Engineer: The target is Single Cache domain-containing protein: MKRFALIFLALLSSMIFPNAYADNPSDAIDMVEKGLAYVKKNSIEALIKEVNNKNPEFVKGEIYLVVRSIDGTTMAHPVNPKLIGKNMIVLPDADGKLFRKEIVEGAKSKGKGWVDYRYNNPVTKQLENKSTYYVRSGDYTLEAGIYKGN

The starting binder is this nanobody: DVQLVESGGGLVQPGGSLRLSCAASGRSISNVMTGWFRQAPGKEREFIGAIIWRKGKTYYALSEKGRFTISRDNSKNTLYLQMNSLRPEDTAVYYCAASSDPGEFFPDAIDYWGQGTLVTVSS

This is the structural model for those sequences.
């Protein structure tokens, strides 16, 4: 049955690739760890400058580094410079989650963690499920997220 | 598309109150965040607060000290801003705004703006 085998191969092809489009959690961890290493060698102020200048070490497709002050002010954002200087911890995601407040509170209490929320993907231009890894560095957080698809 | 029309602005004495309305029309706003901004002369538009329409939950700027209350009437497709204990520094054009991305609810990311309504607080 040649027609049945072709349909089966097409369905298998679709099933084989779903995980090829999902980011790995290690991608966010590696991005934050690169930022932490940069701070150790240089300074937080130097990192903020490099991230805002879109240094490709801190922007890799849909994975990018954000720096936030512990009071919630965005200090560096390589994808959306309109956010720089703004404190948006009162703004929710589409489901009402105050994800920036969770990051700041988690950084203060635990020093590092993950937060799940919905956010625009700069590559696909769609609102997607995102998981962000954060680590406190002095009076700042270093943050990078992965998109988990819809 | 969504159209937003503000009303209720005017002249009020210090210590007074005003209720601003924002009538929404066009397609449904149930899946958007709607809210209020203001712009004082010579200043940038300032976030006051917003509501996720579907959930009815309100969010206020960090600087908000509880004088302003946001509410909605789902049956009239109308957003309200109740302003109490008004001060001369509250003089501004008040704007209604709507966006499908609540995590970026700031002027450059707003999808829909009203024309604004002037509030003047003067003795």
């Amino acid at each position: 049955m040649k027609r049945f085998a072709l349909i089966f191969l097409a369905l298998l092809s679709s099933m084989i690739f779903p995980n090829a489009y999902a980011d790995n959690p290690s991608d966010a961890i590696d991005m934050v760890e690169k930022g932490l290493a940069y701070v150790k060698k240089n300074s937080i102020e130097a990192l903020i400058k490099e991230v805002n200048n879109k240094n490709p070490e801190f922007v890799k497709g849909e994975i990018y580094l954000v720096v936030r002050s512990i009071d919630g002010t965005t200090m560096a954002h390589p994808v959306n410079p309109k956010l720089i200087g703004k404190n948006m911890i009162v703004l929710p995601d589409a489901d009402g989650k105050l994800f920036r407040k969770e990051i700041v509170e988690g950084a203060k209490s635990k020093g590092k963690g993950w937060v799940d929320y919905r956010y625009n993907n700069p590559v696909t231009k769609q609102l997607e499920n995102k998981s962000t890894y954060y680590v406190r560095s002095g009076d700042y957080t270093l943050e990078a997220g992965i998109y988990k698809g819809n | 598309d969504v159209q937003l029309v503000e009303s209720g602005g005017g002249l009020v004495q210090p210590g007074g109150s005003l209720r601003l309305s924002c009538a929404a029309s066009g397609r449904s706003i149930s899946n958007v965040m709607t809210g209020w901004f203001r712009q004082a002369p010579g200043k940038e538009r300032e976030f006051i607060g917003a509501i996720i329409w579907r959930k009815g939950k309100t969010y206020y700027a960090l600087s908000e000290k509880g004088r302003f209350t946001i509410s909605r009437d789902n049956s009239k497709n109308t957003l309200y801003l109740q302003m109490n204990s008004l001060r001369p520094e509250d003089t501004a054009v008040y704007y209604c705004a709507a966006s499908s991305d609540p995590g970026e609810f700031f002027p450059d990311a707003i999808d829909y703006w009203g024309q604004g309504t002037l509030v003047t607080v003067s003795s």

Analyst: All structures and outcomes here are computed predictions, untested by experiment.

Engineer: With each chain numbered sequentially, the first trial is F106H in the binder's CDR3. F106 rests against the target's K82, L83, K86 and M88. How does histidine do?

Analyst: It is predicted to bind worse, so the starting design remains the template, the best design so far. The variant cannot be placed reliably on the target. A polar ring may be a poor match for leucine, methionine and the hydrocarbon stems of the lysines.

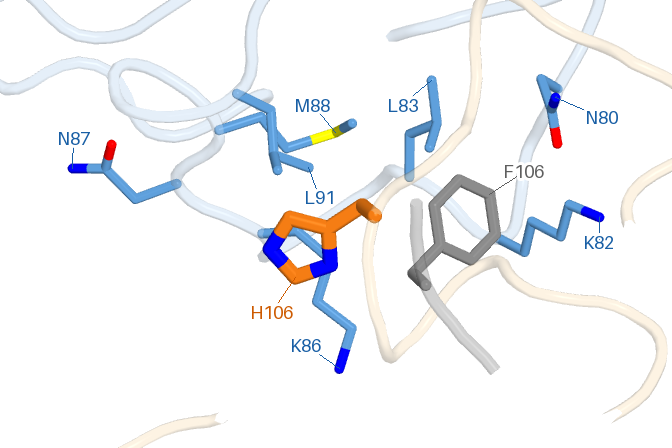
F106H, with the old side chain in gray, the new one in orange and target residues including K82, L83, K86 and M88 in blue. Only one of the repeated predictions is pictured each time, with dashes for its possible hydrogen bonds; the discussion ignores those that don't recur across predictions.

Engineer: G103, also in CDR3, hydrogen-bonds through its backbone to the target's R100 and to the backbone of P92. What does G103Y do?

Analyst: The predicted effect is negative, and the template keeps glycine. No dependable structure of the complex emerges, but a bulky ring could be hard to fit where the backbones approach so closely.

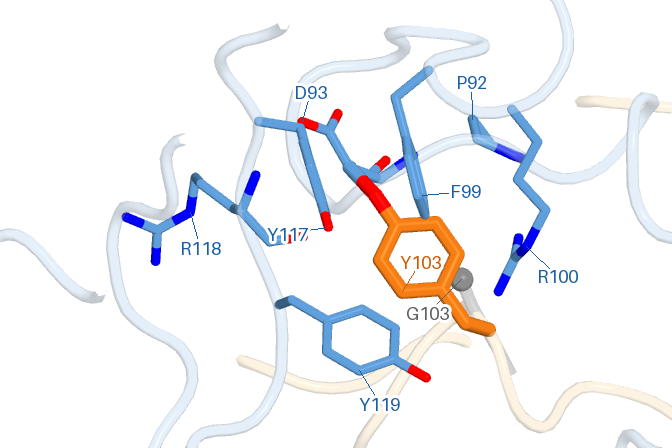
G103Y beside target residues P92, F99, R100 and Y119.

Engineer: D108 in CDR3 lies against the target's K82 and hydrogen-bonds to it through its backbone. What about D108E?

Analyst: The modelled interaction gets stronger, and this becomes the template. In place of the K82 contacts, E108 forms a salt bridge with the target's K86. Glutamate's extra methylene probably brings the same negative charge within reach of that lysine.

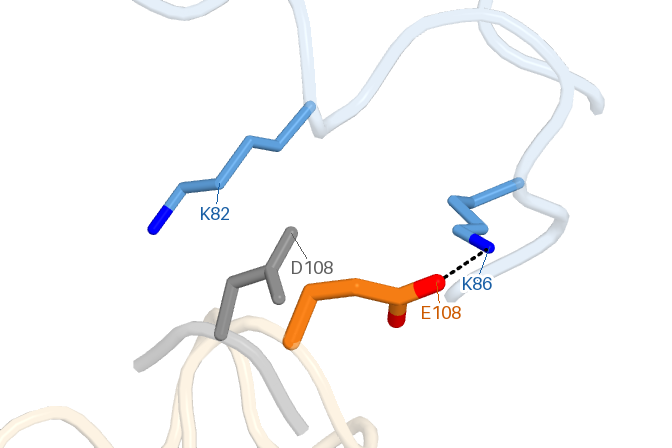
D108E with the target's K82 and K86.

Engineer: E108I puts a branched hydrophobic side chain in place of the glutamate paired with K86. What follows?

Analyst: It is predicted to destabilize the complex greatly, so E108 stays. The binder's placement becomes uncertain, plausibly because isoleucine has no charge to offer the lysine.

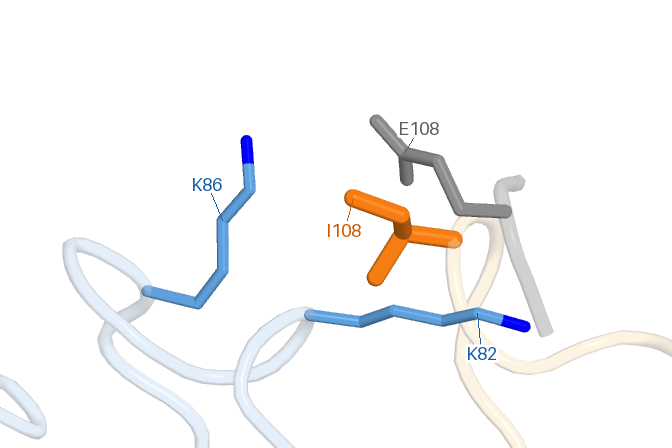
E108I near target lysines K82 and K86.

Engineer: And E108W, which exchanges that same partner of K86 for a large aromatic ring?

Analyst: Tryptophan is predicted to bind far worse and is set aside. There is no trustworthy arrangement to inspect. Aromatic rings can lie against lysines, but here that apparently cannot replace the salt bridge.

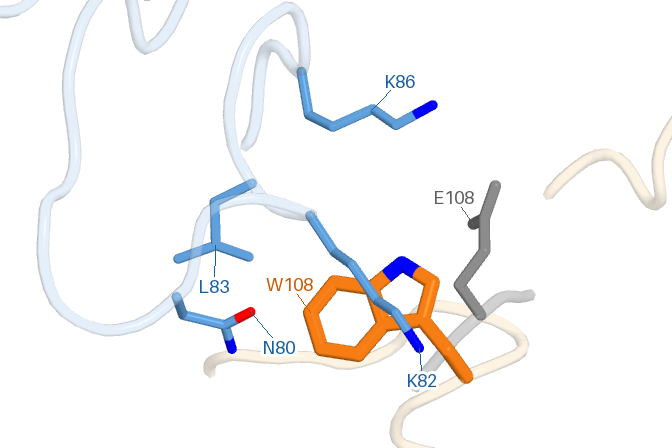
E108W among target residues N80, K82, L83 and K86.

Engineer: Back at the binder's G103, with its backbone bonds to the target's P92 and R100, how does G103S fare?

Analyst: This substitution is predicted to stabilize the complex and joins E108 in the template. S103 keeps those bonds and also nestles against the target's F99 and Y119. There seems to be room for a small side chain to add contact, though not for a tyrosine.

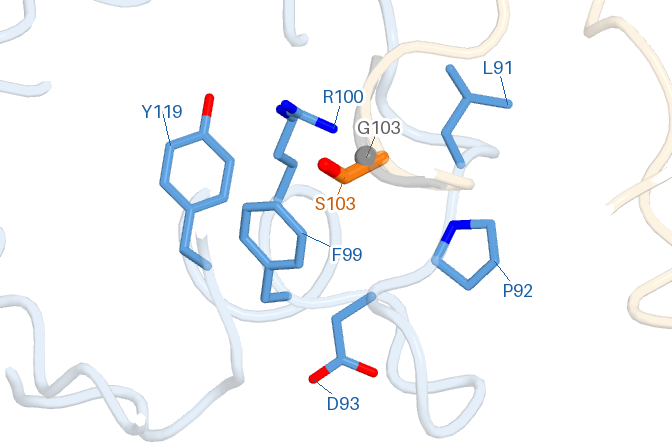
G103S with target residues P92, F99, R100 and Y119.

Engineer: With S103 in place, E108D shortens the binder side chain that pairs with the target's K86. What happens?

Analyst: The modelled interaction gets much weaker, and the template retains glutamate. The complex is too uncertain to read contacts from, even though the starting design also has aspartate here. Charge alone appears insufficient without the length to reach K86.

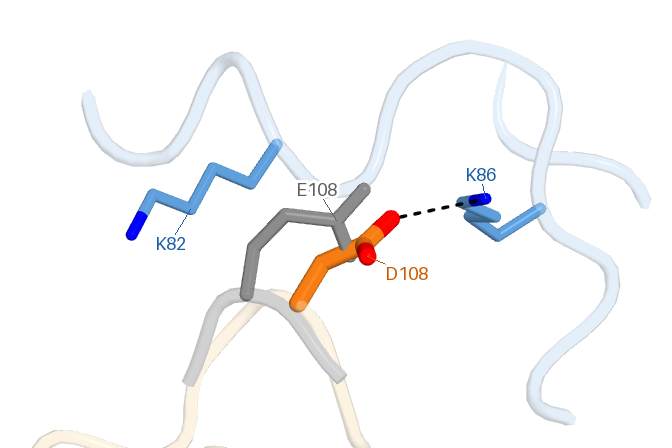
E108D alongside the target's K82 and K86.

Engineer: F106I changes the CDR3 phenylalanine that touches the target's K82, L83, K86 and M88. What is the result?

Analyst: The predicted effect is strongly positive, so the template is now G103S+F106I+D108E. I106 still meets K82, K86 and M88 but leaves L83, while the binder's A109 comes against K82. Taken with histidine, this suggests that the patch prefers a compact nonpolar side chain, which may let the neighbouring loop settle closer.

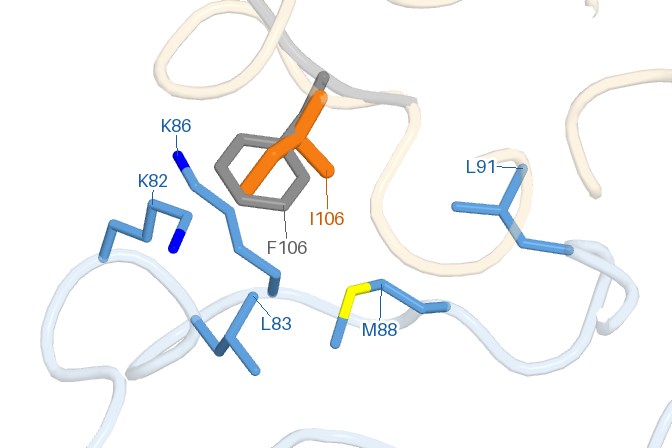
F106I among target residues K82, L83, K86 and M88.

Engineer: In CDR2, Y59 sits against the target's P92 and L98. How does Y59V compare with the template?

Analyst: Valine is predicted to bind much worse and is not carried forward. It reaches P92 but not L98. The binder's K55 and S103 lose their hydrogen bonds to the target backbone at D95 and P92, respectively, and S103 leaves the target's F99. New contacts from the binder's I52, K57 and P102 to the target's A94, G96 and L127 do not compensate. Tyrosine may brace the surrounding interface.

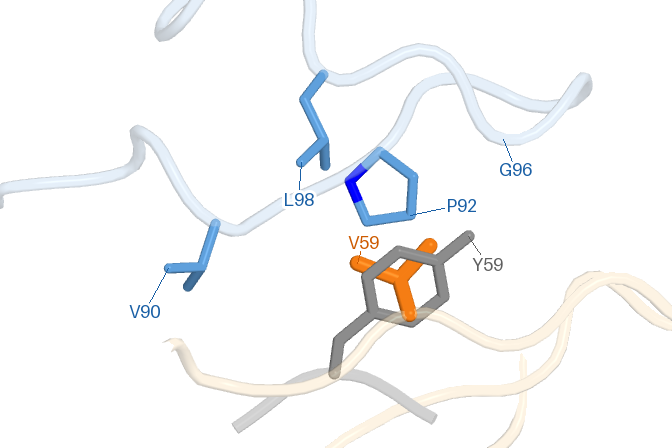
Y59V with the target's V90, P92, G96 and L98.

Engineer: Y59M offers a long, flexible side chain where the tyrosine meets P92 and L98. What does that give?

Analyst: A large negative effect is predicted, leaving Y59 in place. Methionine yields no reliable binding geometry. Hydrophobic length seems a poor substitute for a broad, rigid ring.

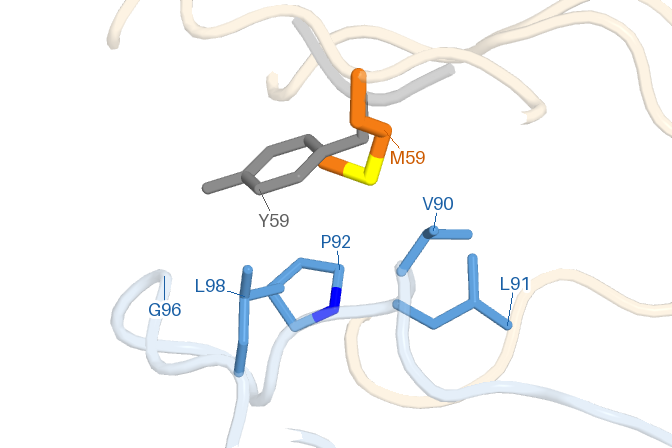
Y59M, laid onto the template's pose, near target residues P92 and L98.

Engineer: F105 in CDR3 contacts the target's L91. What comes of F105L?

Analyst: The change is predicted to destabilize the complex severely, so phenylalanine stays. Where this variant would sit is unclear. Leucine is also hydrophobic, which suggests that the size or flat shape of the ring matters.

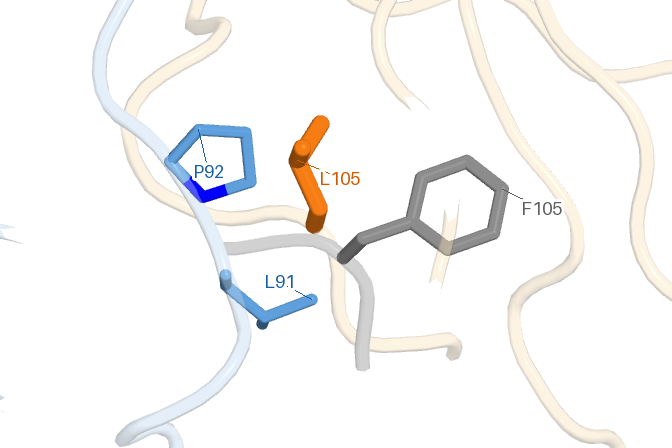
F105L beside the target's L91 and P92.

Engineer: In the template, E104 of CDR3 hydrogen-bonds to the target's N80 and Y119, forms a salt bridge with K82 and touches L83. What about E104Y?

Analyst: With tyrosine, the modelled interaction gets far weaker, and E104 is kept. Y104 leans on L83 and Y119 but makes none of those polar bonds. The target's K82 also loses contact with the binder's A109 and gains a hydrogen bond to the backbone of E108. A bulky ring probably fits this polar site poorly.

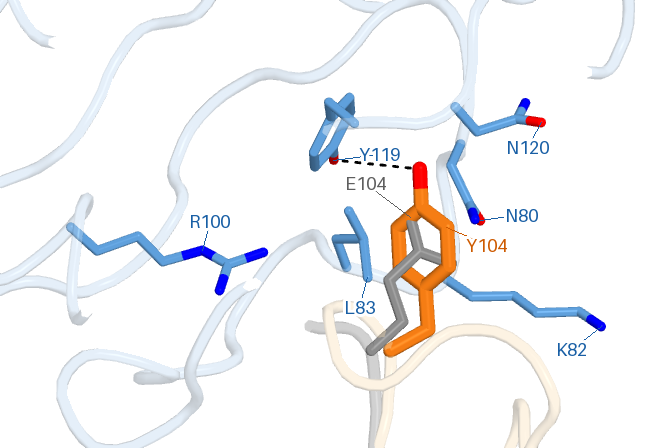
E104Y amid target residues N80, K82, L83 and Y119.

Engineer: E104Q makes that same neighbour of N80, K82, L83 and Y119 a neutral amide. How does it fare?

Analyst: It is predicted to bind about equally well, and the template is unchanged. Q104 keeps the N80 hydrogen bond and the L83 contact, without the salt bridge or the Y119 bond. The binder's I106 and A109 also leave K82. Set beside tyrosine, this implies that shape and the bond to N80 matter more than charge.

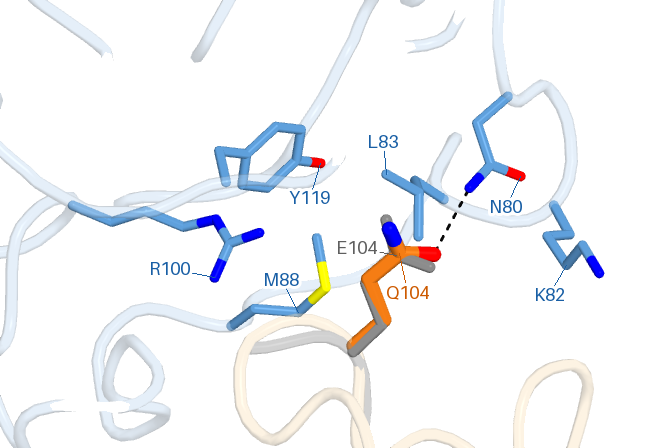
E104Q with the target's N80, K82, L83 and Y119.

Engineer: A109 in CDR3 lies against the target's K82. What is the effect of A109I?

Analyst: The predicted effect is strongly negative, so alanine remains. Despite its size, I109 only grazes the target's N80, K82 and L83. The binder's S103 loses its backbone bond to P92 and its contact with F99 on the target, so the added bulk may disturb how CDR3 sits.

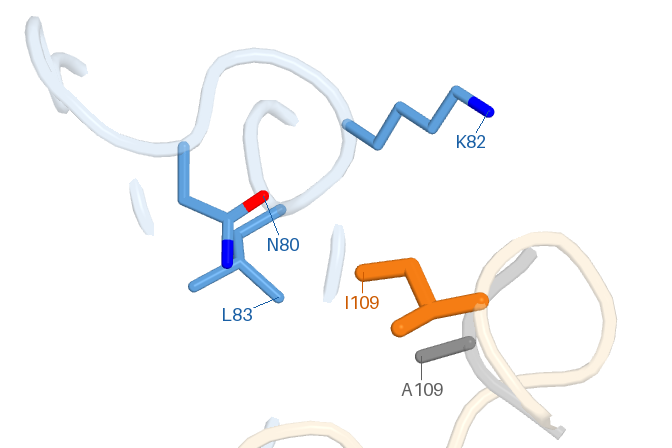
A109I near target residues N80, K82 and L83.

Engineer: F105W enlarges the CDR3 ring that rests on the target's L91. How does that turn out?

Analyst: This variant is predicted to bind far worse and is dropped. The binder shifts, and W105 makes only glancing contact with L91. In CDR2, I52 leaves the target's P92, Y59 leaves L98, and K55 loses its bond to the D95 backbone. CDR3 gains some contact with the target's K82, L83 and Y119, evidently too little to compensate. With leucine also unfavorable, the site seems closely fitted to phenylalanine.

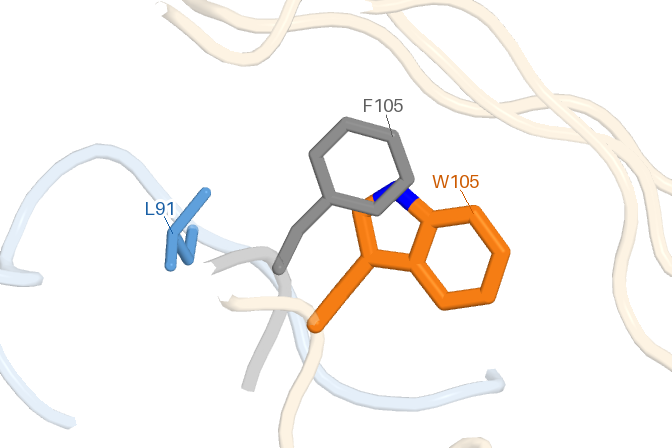
F105W with the target's L91.

Engineer: Y59A trims the CDR2 side chain touching the target's P92 and L98 to a methyl group. What happens?

Analyst: Alanine is predicted to destabilize the complex greatly, and the template keeps tyrosine. A59 retains P92 but loses L98, and the binder sits differently. Its I52 moves from the target's P92 to A94, P102 leaves A94, and K55 loses its bond to the D95 backbone, although S103 gains one to the target backbone at N120. Together with valine and methionine, this points to the ring helping to orient the binder.

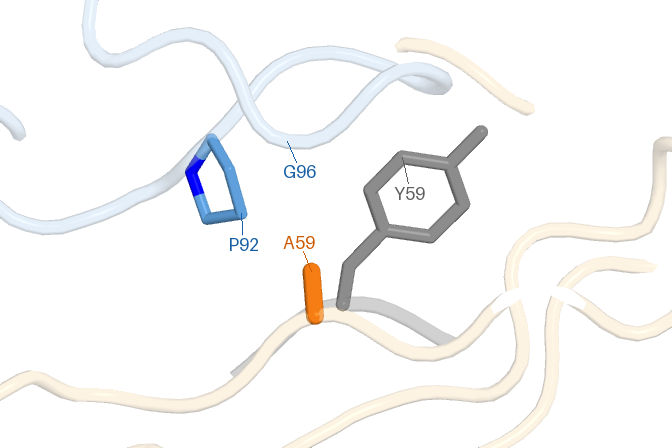
Y59A, with the old binder laid onto the new pose, beside target residues P92 and G96.

Engineer: Which design is best overall?

Analyst: G103S+F106I+D108E is predicted to bind far better than the start, with a confidently modelled interface. Its sequence is: DVQLVESGGGLVQPGGSLRLSCAASGRSISNVMTGWFRQAPGKEREFIGAIIWRKGKTYYALSEKGRFTISRDNSKNTLYLQMNSLRPEDTAVYYCAASSDPSEFIPEAIDYWGQGTLVTVSS

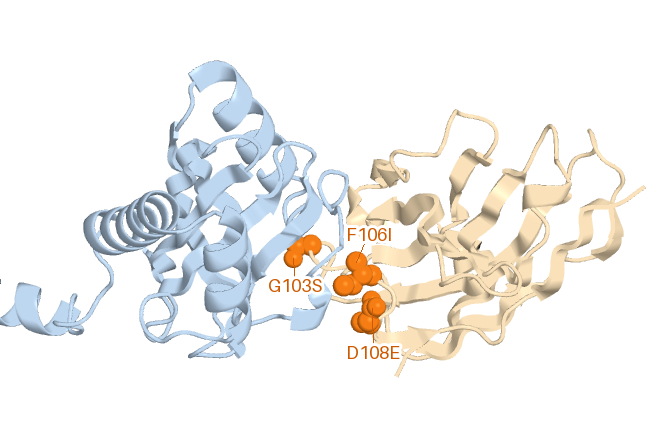
The whole final complex, with the target in pale blue, the binder in pale orange and the side chains of G103S+F106I+D108E as orange spheres.

Engineer: What does this target want from a binder?

Analyst: The predictions favor nonpolar cover for the target loop from I89 to P92, supplied by the binder's M33, F47, I52, Y59, L62, P102 and F105. Of these, only Y59 and F105 are varied here, and both favor their original rings. Elsewhere in CDR3, the predictions favor a small serine at 103 that preserves the backbone bonds, glutamate or glutamine at 104 to bond with the target's N80, and isoleucine at 106 against the target's M88 and nearby lysines. They also favor glutamate at 108 to reach the target's K86, and alanine at 109.

They argue against bulky side chains at binder positions 103, 104 and 109, histidine at 106, a shorter acid or a hydrophobic residue at 108, a smaller or larger residue at 105, and removing the ring at 59.